Side-chain replacements in a minibinder for an L6-like protein

The target is the disease resistance protein L6-like from Telopea speciosissima.

Target sequence: MDKDDSLQLFSHHAFRRDQPPGDYLDLSEAMVKTTGGFPLALEVIGSSLYLKEKRVWEGMLKKLQKVSNNDVMERLKISYEALKDEEQQMFLDTACFFIGMDKDIVCHIWDGCGFFSQVGLHALCVRSLVTISEEGELDMHDLLRDLGRNIVRQENIDEPGMRTRIWSQEDVLDVLDTQTVGIEYA

Starting binder: QPLSYMFQQAYNLLEILEKKDEEEAIEILRKLKKSSNPTFLEFLSEVVESDDDSEKIKEVLKIVKQ

Co-folded model of the target and the binder:
Amino acid sequence: MDKDDSLQLFSHHAFRRDQPPGDYLDLSEAMVKTTGGFPLALEVIGSSLYLKEKRVWEGMLKKLQKVSNNDVMERLKISYEALKDEEQQMFLDTACFFIGMDKDIVCHIWDGCGFFSQVGLHALCVRSLVTISEEGELDMHDLLRDLGRNIVRQENIDEPGMRTRIWSQEDVLDVLDTQTVGIEYA
Amino acid sequence: QPLSYMFQQAYNLLEILEKKDEEEAIEILRKLKKSSNPTFLEFLSEVVESDDDSEKIKEVLKIVKQ
Repeated sequence: MDKDDSLQLFSHHAFRRDQPPGDYLDLSEAMVKTTGGFPLALEVIGSSLYLKEKRVWEGMLKKLQKVSNNDVMERLKISYEALKDEEQQMFLDTACFFIGMDKDIVCHIWDGCGFFSQVGLHALCVRSLVTISEEGELDMHDLLRDLGRNIVRQENIDEPGMRTRIWSQEDVLDVLDTQTVGIEYA
Repeated sequence: QPLSYMFQQAYNLLEILEKKDEEEAIEILRKLKKSSNPTFLEFLSEVVESDDDSEKIKEVLKIVKQ
């Protein structure tokens, strides 16, 4: 995207306006620069800053400026890292399992885990990390899905059975063949 | 504990399915099969096989997995 289109897209998500307020213009231009004009990063980073005070904006900018210009996934990870613990779990669950599932069913699963599912899902949607389809189903951009799956993979690259979640058919077969019955529940 | 969280989620889904009639349970599980890789469905199957009280859901899983 060119600079003007990028700023407009960012502003829609950060302010729900076509242009930033004058006192946020310099910060907004700096944020857009850190995204490299990548639309998903503009949306996610913009949404994460909605209704946040300037101190939060400045802290986020410092984090983003430390990331290599070519590392879109590391930028998106900053938005994941800003989530509360149970929101992080709900993000990972969606990326691994629940894309296409009915929101109400998934929220009941999360309620059973002791999560405040409606609040957590709303937070994920406000940040543009998850969307709800017209049919009421969870959806997620492919890069965000890949981010969430990579976060889980990095828990233990070599041993899928030691991770919190397994989503690969090959890994499921390996774990089930190697004594999943012997894995203790916490 | 590895995977214990995932089994907890499978137990929670089983509780939901036990409250549904057979047609509703089939529809929910068909969406799960379509929407995700087979991992969560396989873990639900393991939970159900070890549960004496889940005969309806064992039958529903047979239908969905065909």

All structures and binding outcomes here come from computation, not from experiment.

What does L13A/F40W do to the starting binder? Computed binding stays about level, so the start remains the parent, the design on which the next step is made. In helix 1, A13 still reaches the target's I109, although binder I16 loses it. In helix 3, W40 rests against the target's F97 and F98 as phenylalanine did. The larger ring finds no new partner, but this aromatic patch seems to accept it.

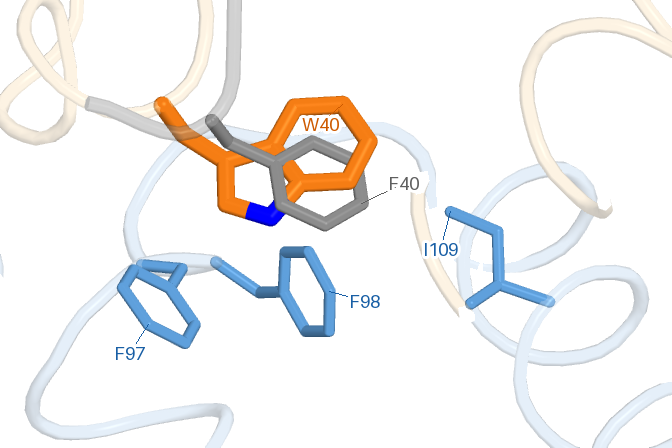
F40W beside target F97, F98 and I109, with the old side chain gray, the new one orange and target residues blue. Throughout, dashed lines are the polar contacts of just the one model drawn; the text goes by what most predictions agree on, which may be fewer bonds.

How does Y5H/I16M fare in helix 1? Computed binding hardly moves, and the parent stays. H5 preserves the tyrosine's hydrogen bond to target D93 and its contact with F115, but no longer lies along R165. M16 keeps target H108 and trades I109 for I105. One polar ring and one hydrophobic chain have each given way to another, which may explain the even result.

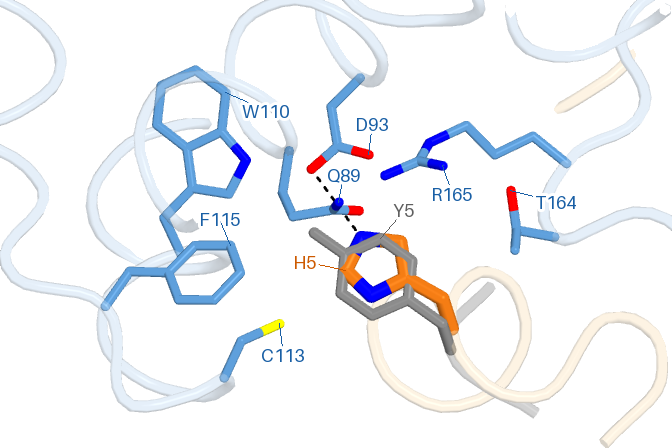
Y5H with target residues including D93, F115 and R165.

What comes of Q9S/L13W, also in helix 1? Computed binding goes down, and the pair is dropped. Q9 hydrogen-bonded to target D93 and touched I109, whereas the short serine has no lasting partner. W13 adds target F98 and M101 to I109, but binder N12 loses its hydrogen bond to the I109 backbone. Either the gap at 9 or the bulk at 13 could be responsible.

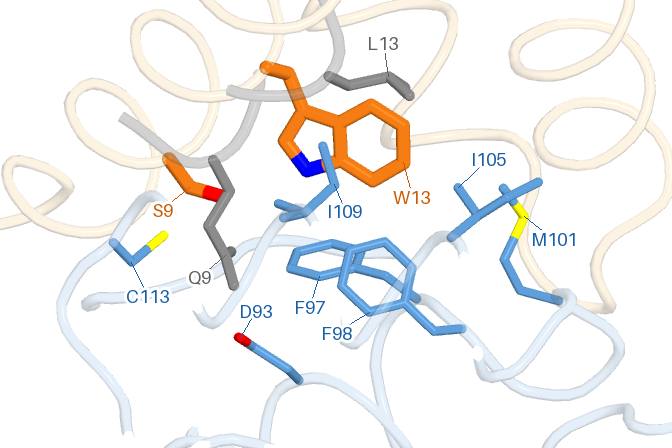
Q9S/L13W with target residues including D93, F98, M101 and I109.

Does Q1T/I28L make a difference? Computed binding is essentially unchanged, and neither replacement is kept. The binder's first residue stays clear of the target in both forms, and L28 in helix 2 meets target I105 just as its isomer did. Binder L3 and T39 lose hydrogen bonds to the target backbone while P2 and M6 gain contacts, with no evident net effect.

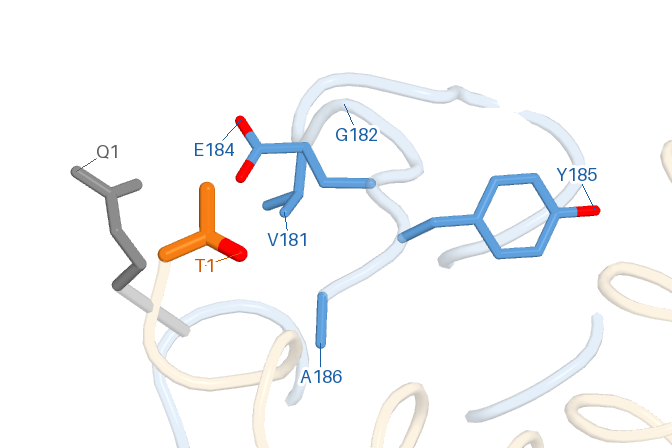
Q1T near target V181, G182, E184, Y185 and A186.

What happens with Q1S/E46Y? Computed binding goes up, and this design becomes the parent. S1 is no more engaged than the glutamine was. In helix 3, Y46 takes over the glutamate's contact with target L176, and nearby binder E42 now reaches L173. An aromatic ring plausibly suits a leucine surface better than a carboxylate does, though the two replacements are not tested apart.

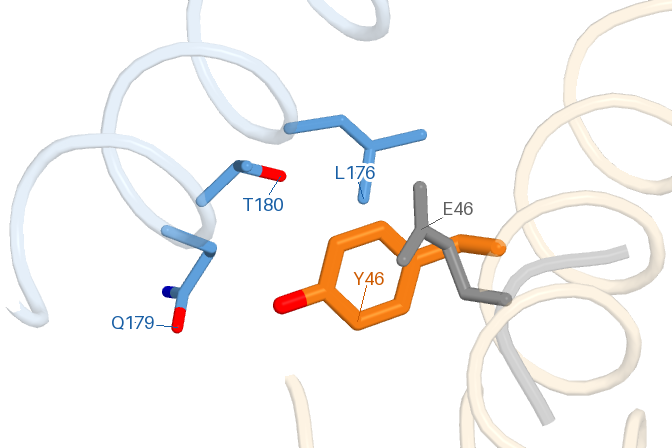
E46Y beside target L176, Q179 and T180.

Where does M6W/T39V lead? Computed binding goes down sharply, so the parent is unchanged. In helix 1, W6 retains target F97 and R165 and adds a hydrogen bond to the T164 backbone. In helix 3, T39 had been bonded to the backbone of target I166; valine has a similar shape but no hydroxyl, and loses that bond along with contact to I166 and Q169. Binder P2, L3 and F40 also lose contacts. The missing hydroxyl, the large indole or both may unsettle the fit.

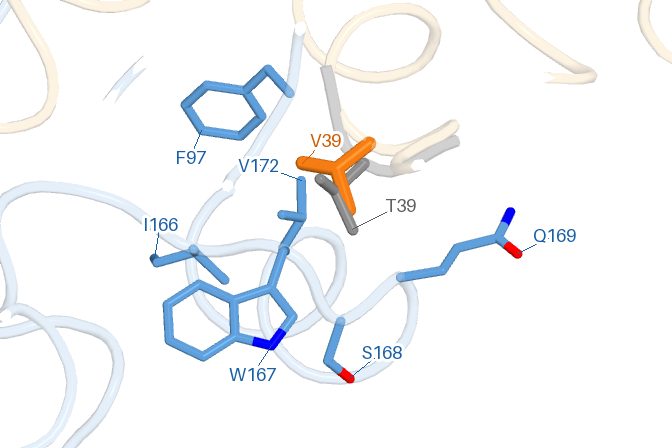
T39V with target F97, I166, W167, S168, Q169 and V172.

What is the effect of L13F/K31E? Computed binding goes down, and both are discarded. F13 spreads from target I109 onto M101 and I105. In helix 2, K31 formed salt bridges with target D102 and E137, and glutamate replaces them with a negative charge close to E137. Repulsion is a likely cost, but this is also the second aromatic at 13 to appear in a design with lower predicted binding.

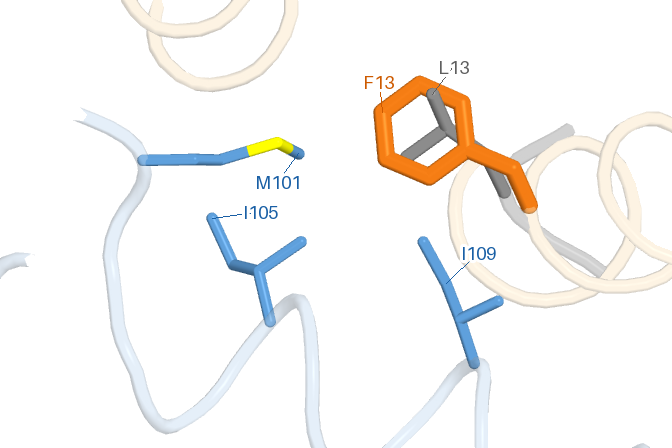
L13F against target M101, I105 and I109.

How does the parent respond to Y5F/F7Y in helix 1? Computed binding holds roughly steady, and the pair is not adopted. Lacking a hydroxyl, F5 gives up the hydrogen bond to target D93 and lies against Q89, T164 and R165. Y7 reaches target V181, where phenylalanine only grazed L176. New backbone hydrogen bonds from binder residues 3, 5 and 6 to target R163 and T164 may offset the loss.

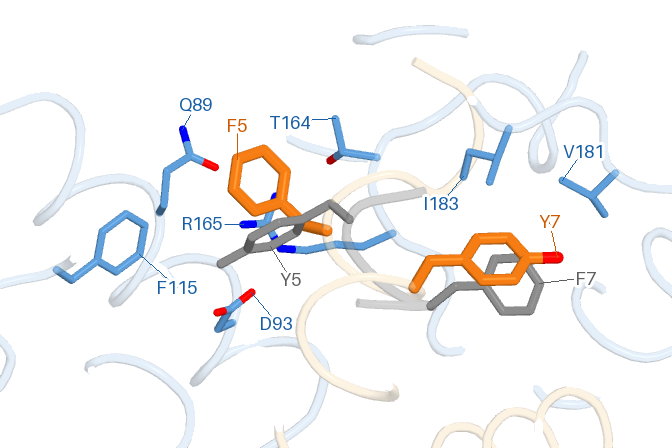
Y5F/F7Y with target residues including Q89, D93, T164, R165 and V181.

What about N37Q/T39D? Computed binding goes down, leaving the parent in place. N37, in the loop before helix 3, hydrogen-bonded to the backbone of target C96 and touched F97 and W167; glutamine holds none of these. D39 bonds to the backbone of target S168 and Q169 but lets go of I166 and V172. If position 39 is the cause, hydrogen bonding alone seems insufficient there, perhaps because a charge is costly to bury.

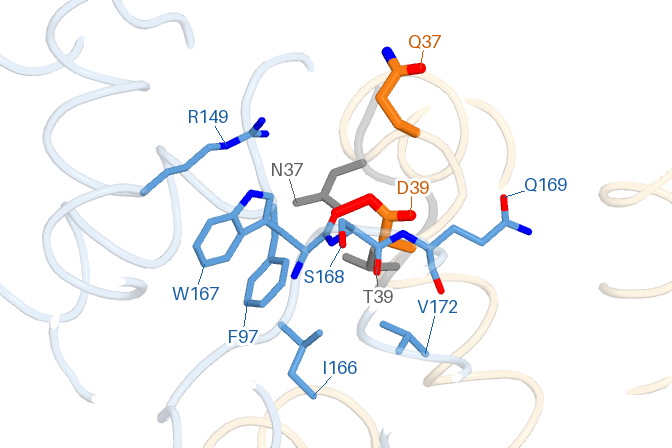
N37Q/T39D with target residues including F97, W167, S168 and Q169.

What follows from L3R/Y5F in helix 1? Computed binding goes down, and the design is set aside. R3 exchanges the leucine's hydrophobic contact with target I166 for a salt bridge to E184. F5 again lacks the bond to target D93, and this time only brushes D93, F115 and R165. Since Y5F was tolerated alongside F7Y, suspicion falls on the arginine, though the two changes may compound each other.

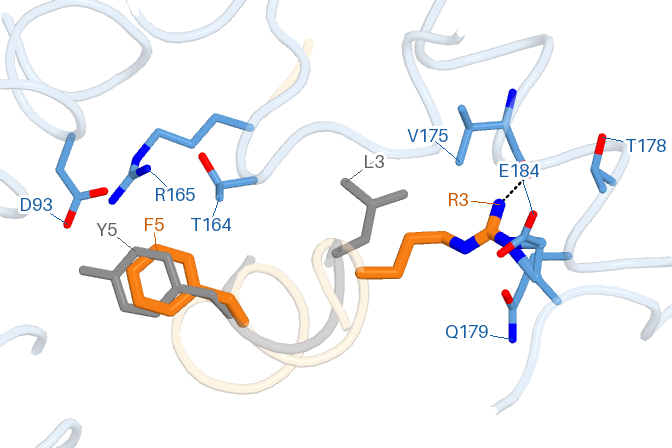
L3R/Y5F with target residues including D93, R165 and E184.

What does N37E do on its own? Computed binding goes up, and the replacement is carried forward. The loop residue gives up its hydrogen bond to the target C96 backbone and sits only loosely near C96, R149, W167 and Q169, while binder Y5 picks up target C113. These contacts do not explain the gain. Attraction to the positive R149 is conceivable, but no salt bridge is seen.

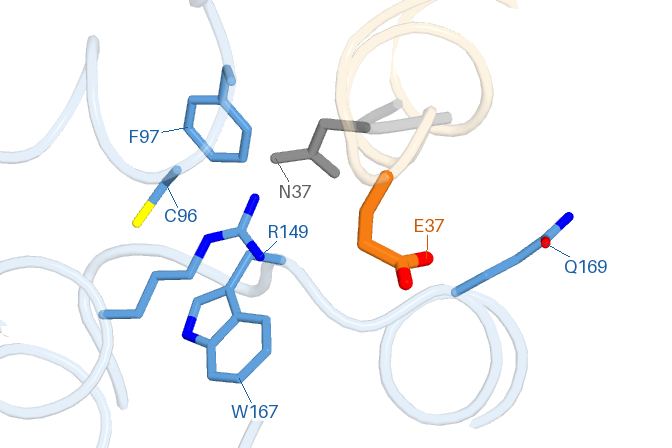
N37E near target C96, F97, R149, W167 and Q169.

How does S4A/Q9L turn out in helix 1? With this pair computed binding goes up, giving a new parent. Position 4 stays off the target, though alanine may steady the helix. L9 forfeits the glutamine's hydrogen bond to target D93 but nestles against F97 and F98 as well as I109, and binder M6 gains target I166. Filling this hydrophobic patch is the likelier explanation, although neither replacement is isolated.

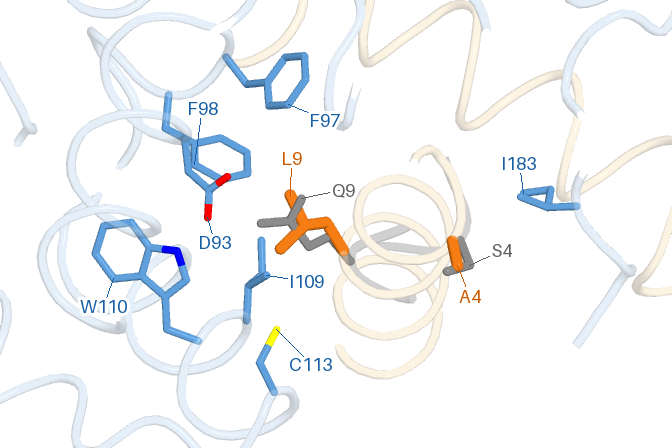
S4A/Q9L with target residues including D93, F97, F98 and I109.

What does P2R/F43M bring? Computed binding goes down, and the parent stands. At the start of helix 1, proline lay against target M162 and R163; arginine keeps M162 and bonds to its backbone but loses R163. In helix 3, M43 touches target L176 as phenylalanine did. Both changes swap a ring for a flexible chain, which could matter, but the contacts give no clear cause.

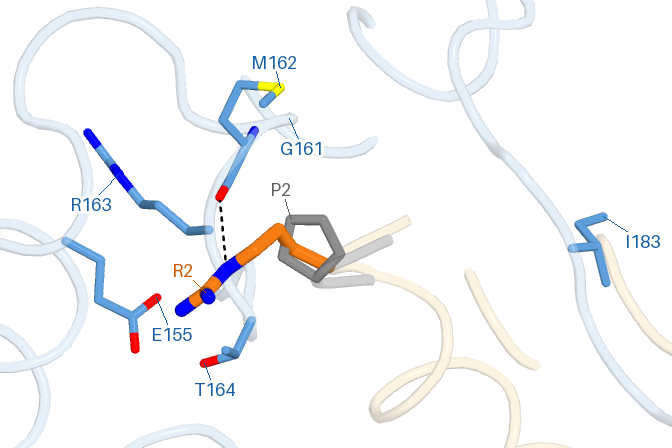
P2R with target residues including M162, R163 and T164.

And L9M/T39I? Computed binding goes down steeply, so neither is retained. M9 keeps all the leucine's partners and adds target D93. I39 cannot make the threonine's hydrogen bond, which in this parent goes to the target W167 backbone, and it shifts from S168 and Q169 toward F97 and I166. Farther off, binder K31 loses its salt bridge to target D102. The resemblance to the T39V step points toward position 39, without clearing M9.

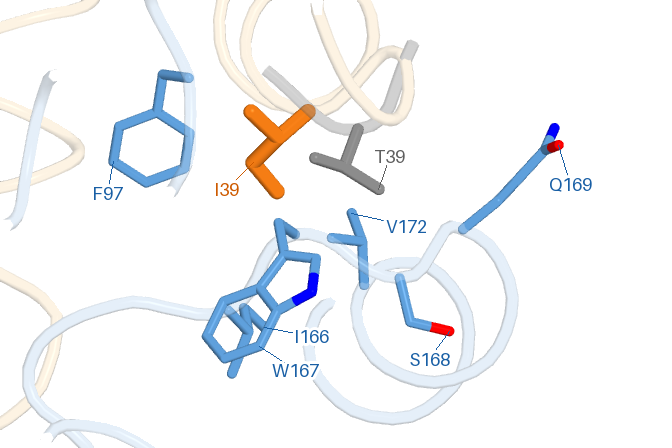
T39I with target F97, I166, W167, S168, Q169 and V172.

What is the result of F40H alone? Computed binding goes down by a large margin, and F40 stays. Histidine still touches target F97 and F98, but binder P2, Y5 and M6 each lose a contact, while E42 and F43 gain some. Given that tryptophan was tolerated in the L13A/F40W step, this site probably needs a large hydrophobic face that the smaller, more polar imidazole cannot supply.

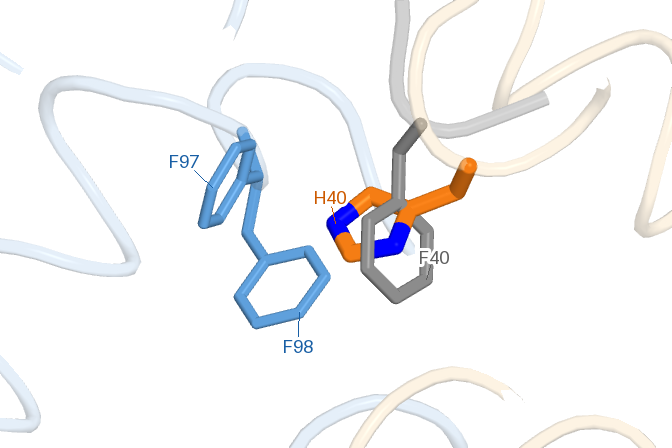
F40H against target F97 and F98.

Which design is best overall? It is the parent carrying Q1S/S4A/Q9L/N37E/E46Y. Its computed binding is far above that of the start, and its interface is predicted with confidence.

Final binder: SPLAYMFQLAYNLLEILEKKDEEEAIEILRKLKKSSEPTFLEFLSYVVESDDDSEKIKEVLKIVKQ

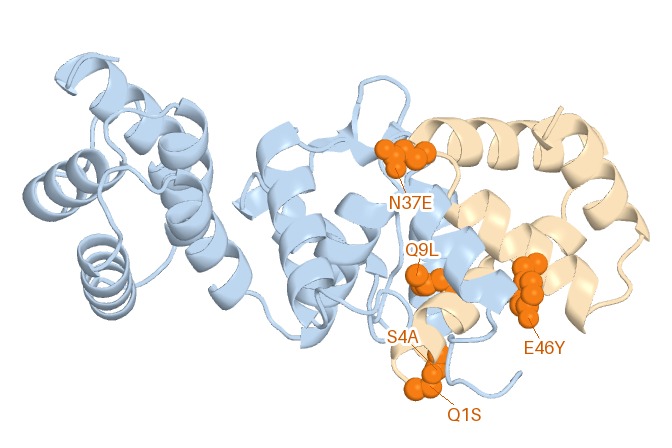
The final complex, with the target pale blue, the binder pale orange and side chains that differ from the start as orange spheres.

What, then, does this target want from a binder? The predictions favor hydrophobic cover for its F97, F98 and I109, supplied by binder L9 and F40 with support from M6, L13 and L32. They also favor threonine at binder position 39, where a small, neutral side chain can hydrogen-bond to the target backbone around I166 and W167. Around this core, the preferred design has P2 by target M162 and R163, L3 on I166, a positive K31 facing D102 and E137, glutamate at 37, and aromatic F43 and Y46 over L176. Binder positions 5, 7, 16 and 28 appear to accept similar side chains.

The clearest thing to avoid is histidine at binder position 40. Predicted binding also falls in every design that replaces T39 or has an aromatic at 13, and in those with tryptophan at 6, serine or methionine at 9, glutamate at 31 or arginine at 2 or 3. Those warnings are less certain, because each comes from paired replacements.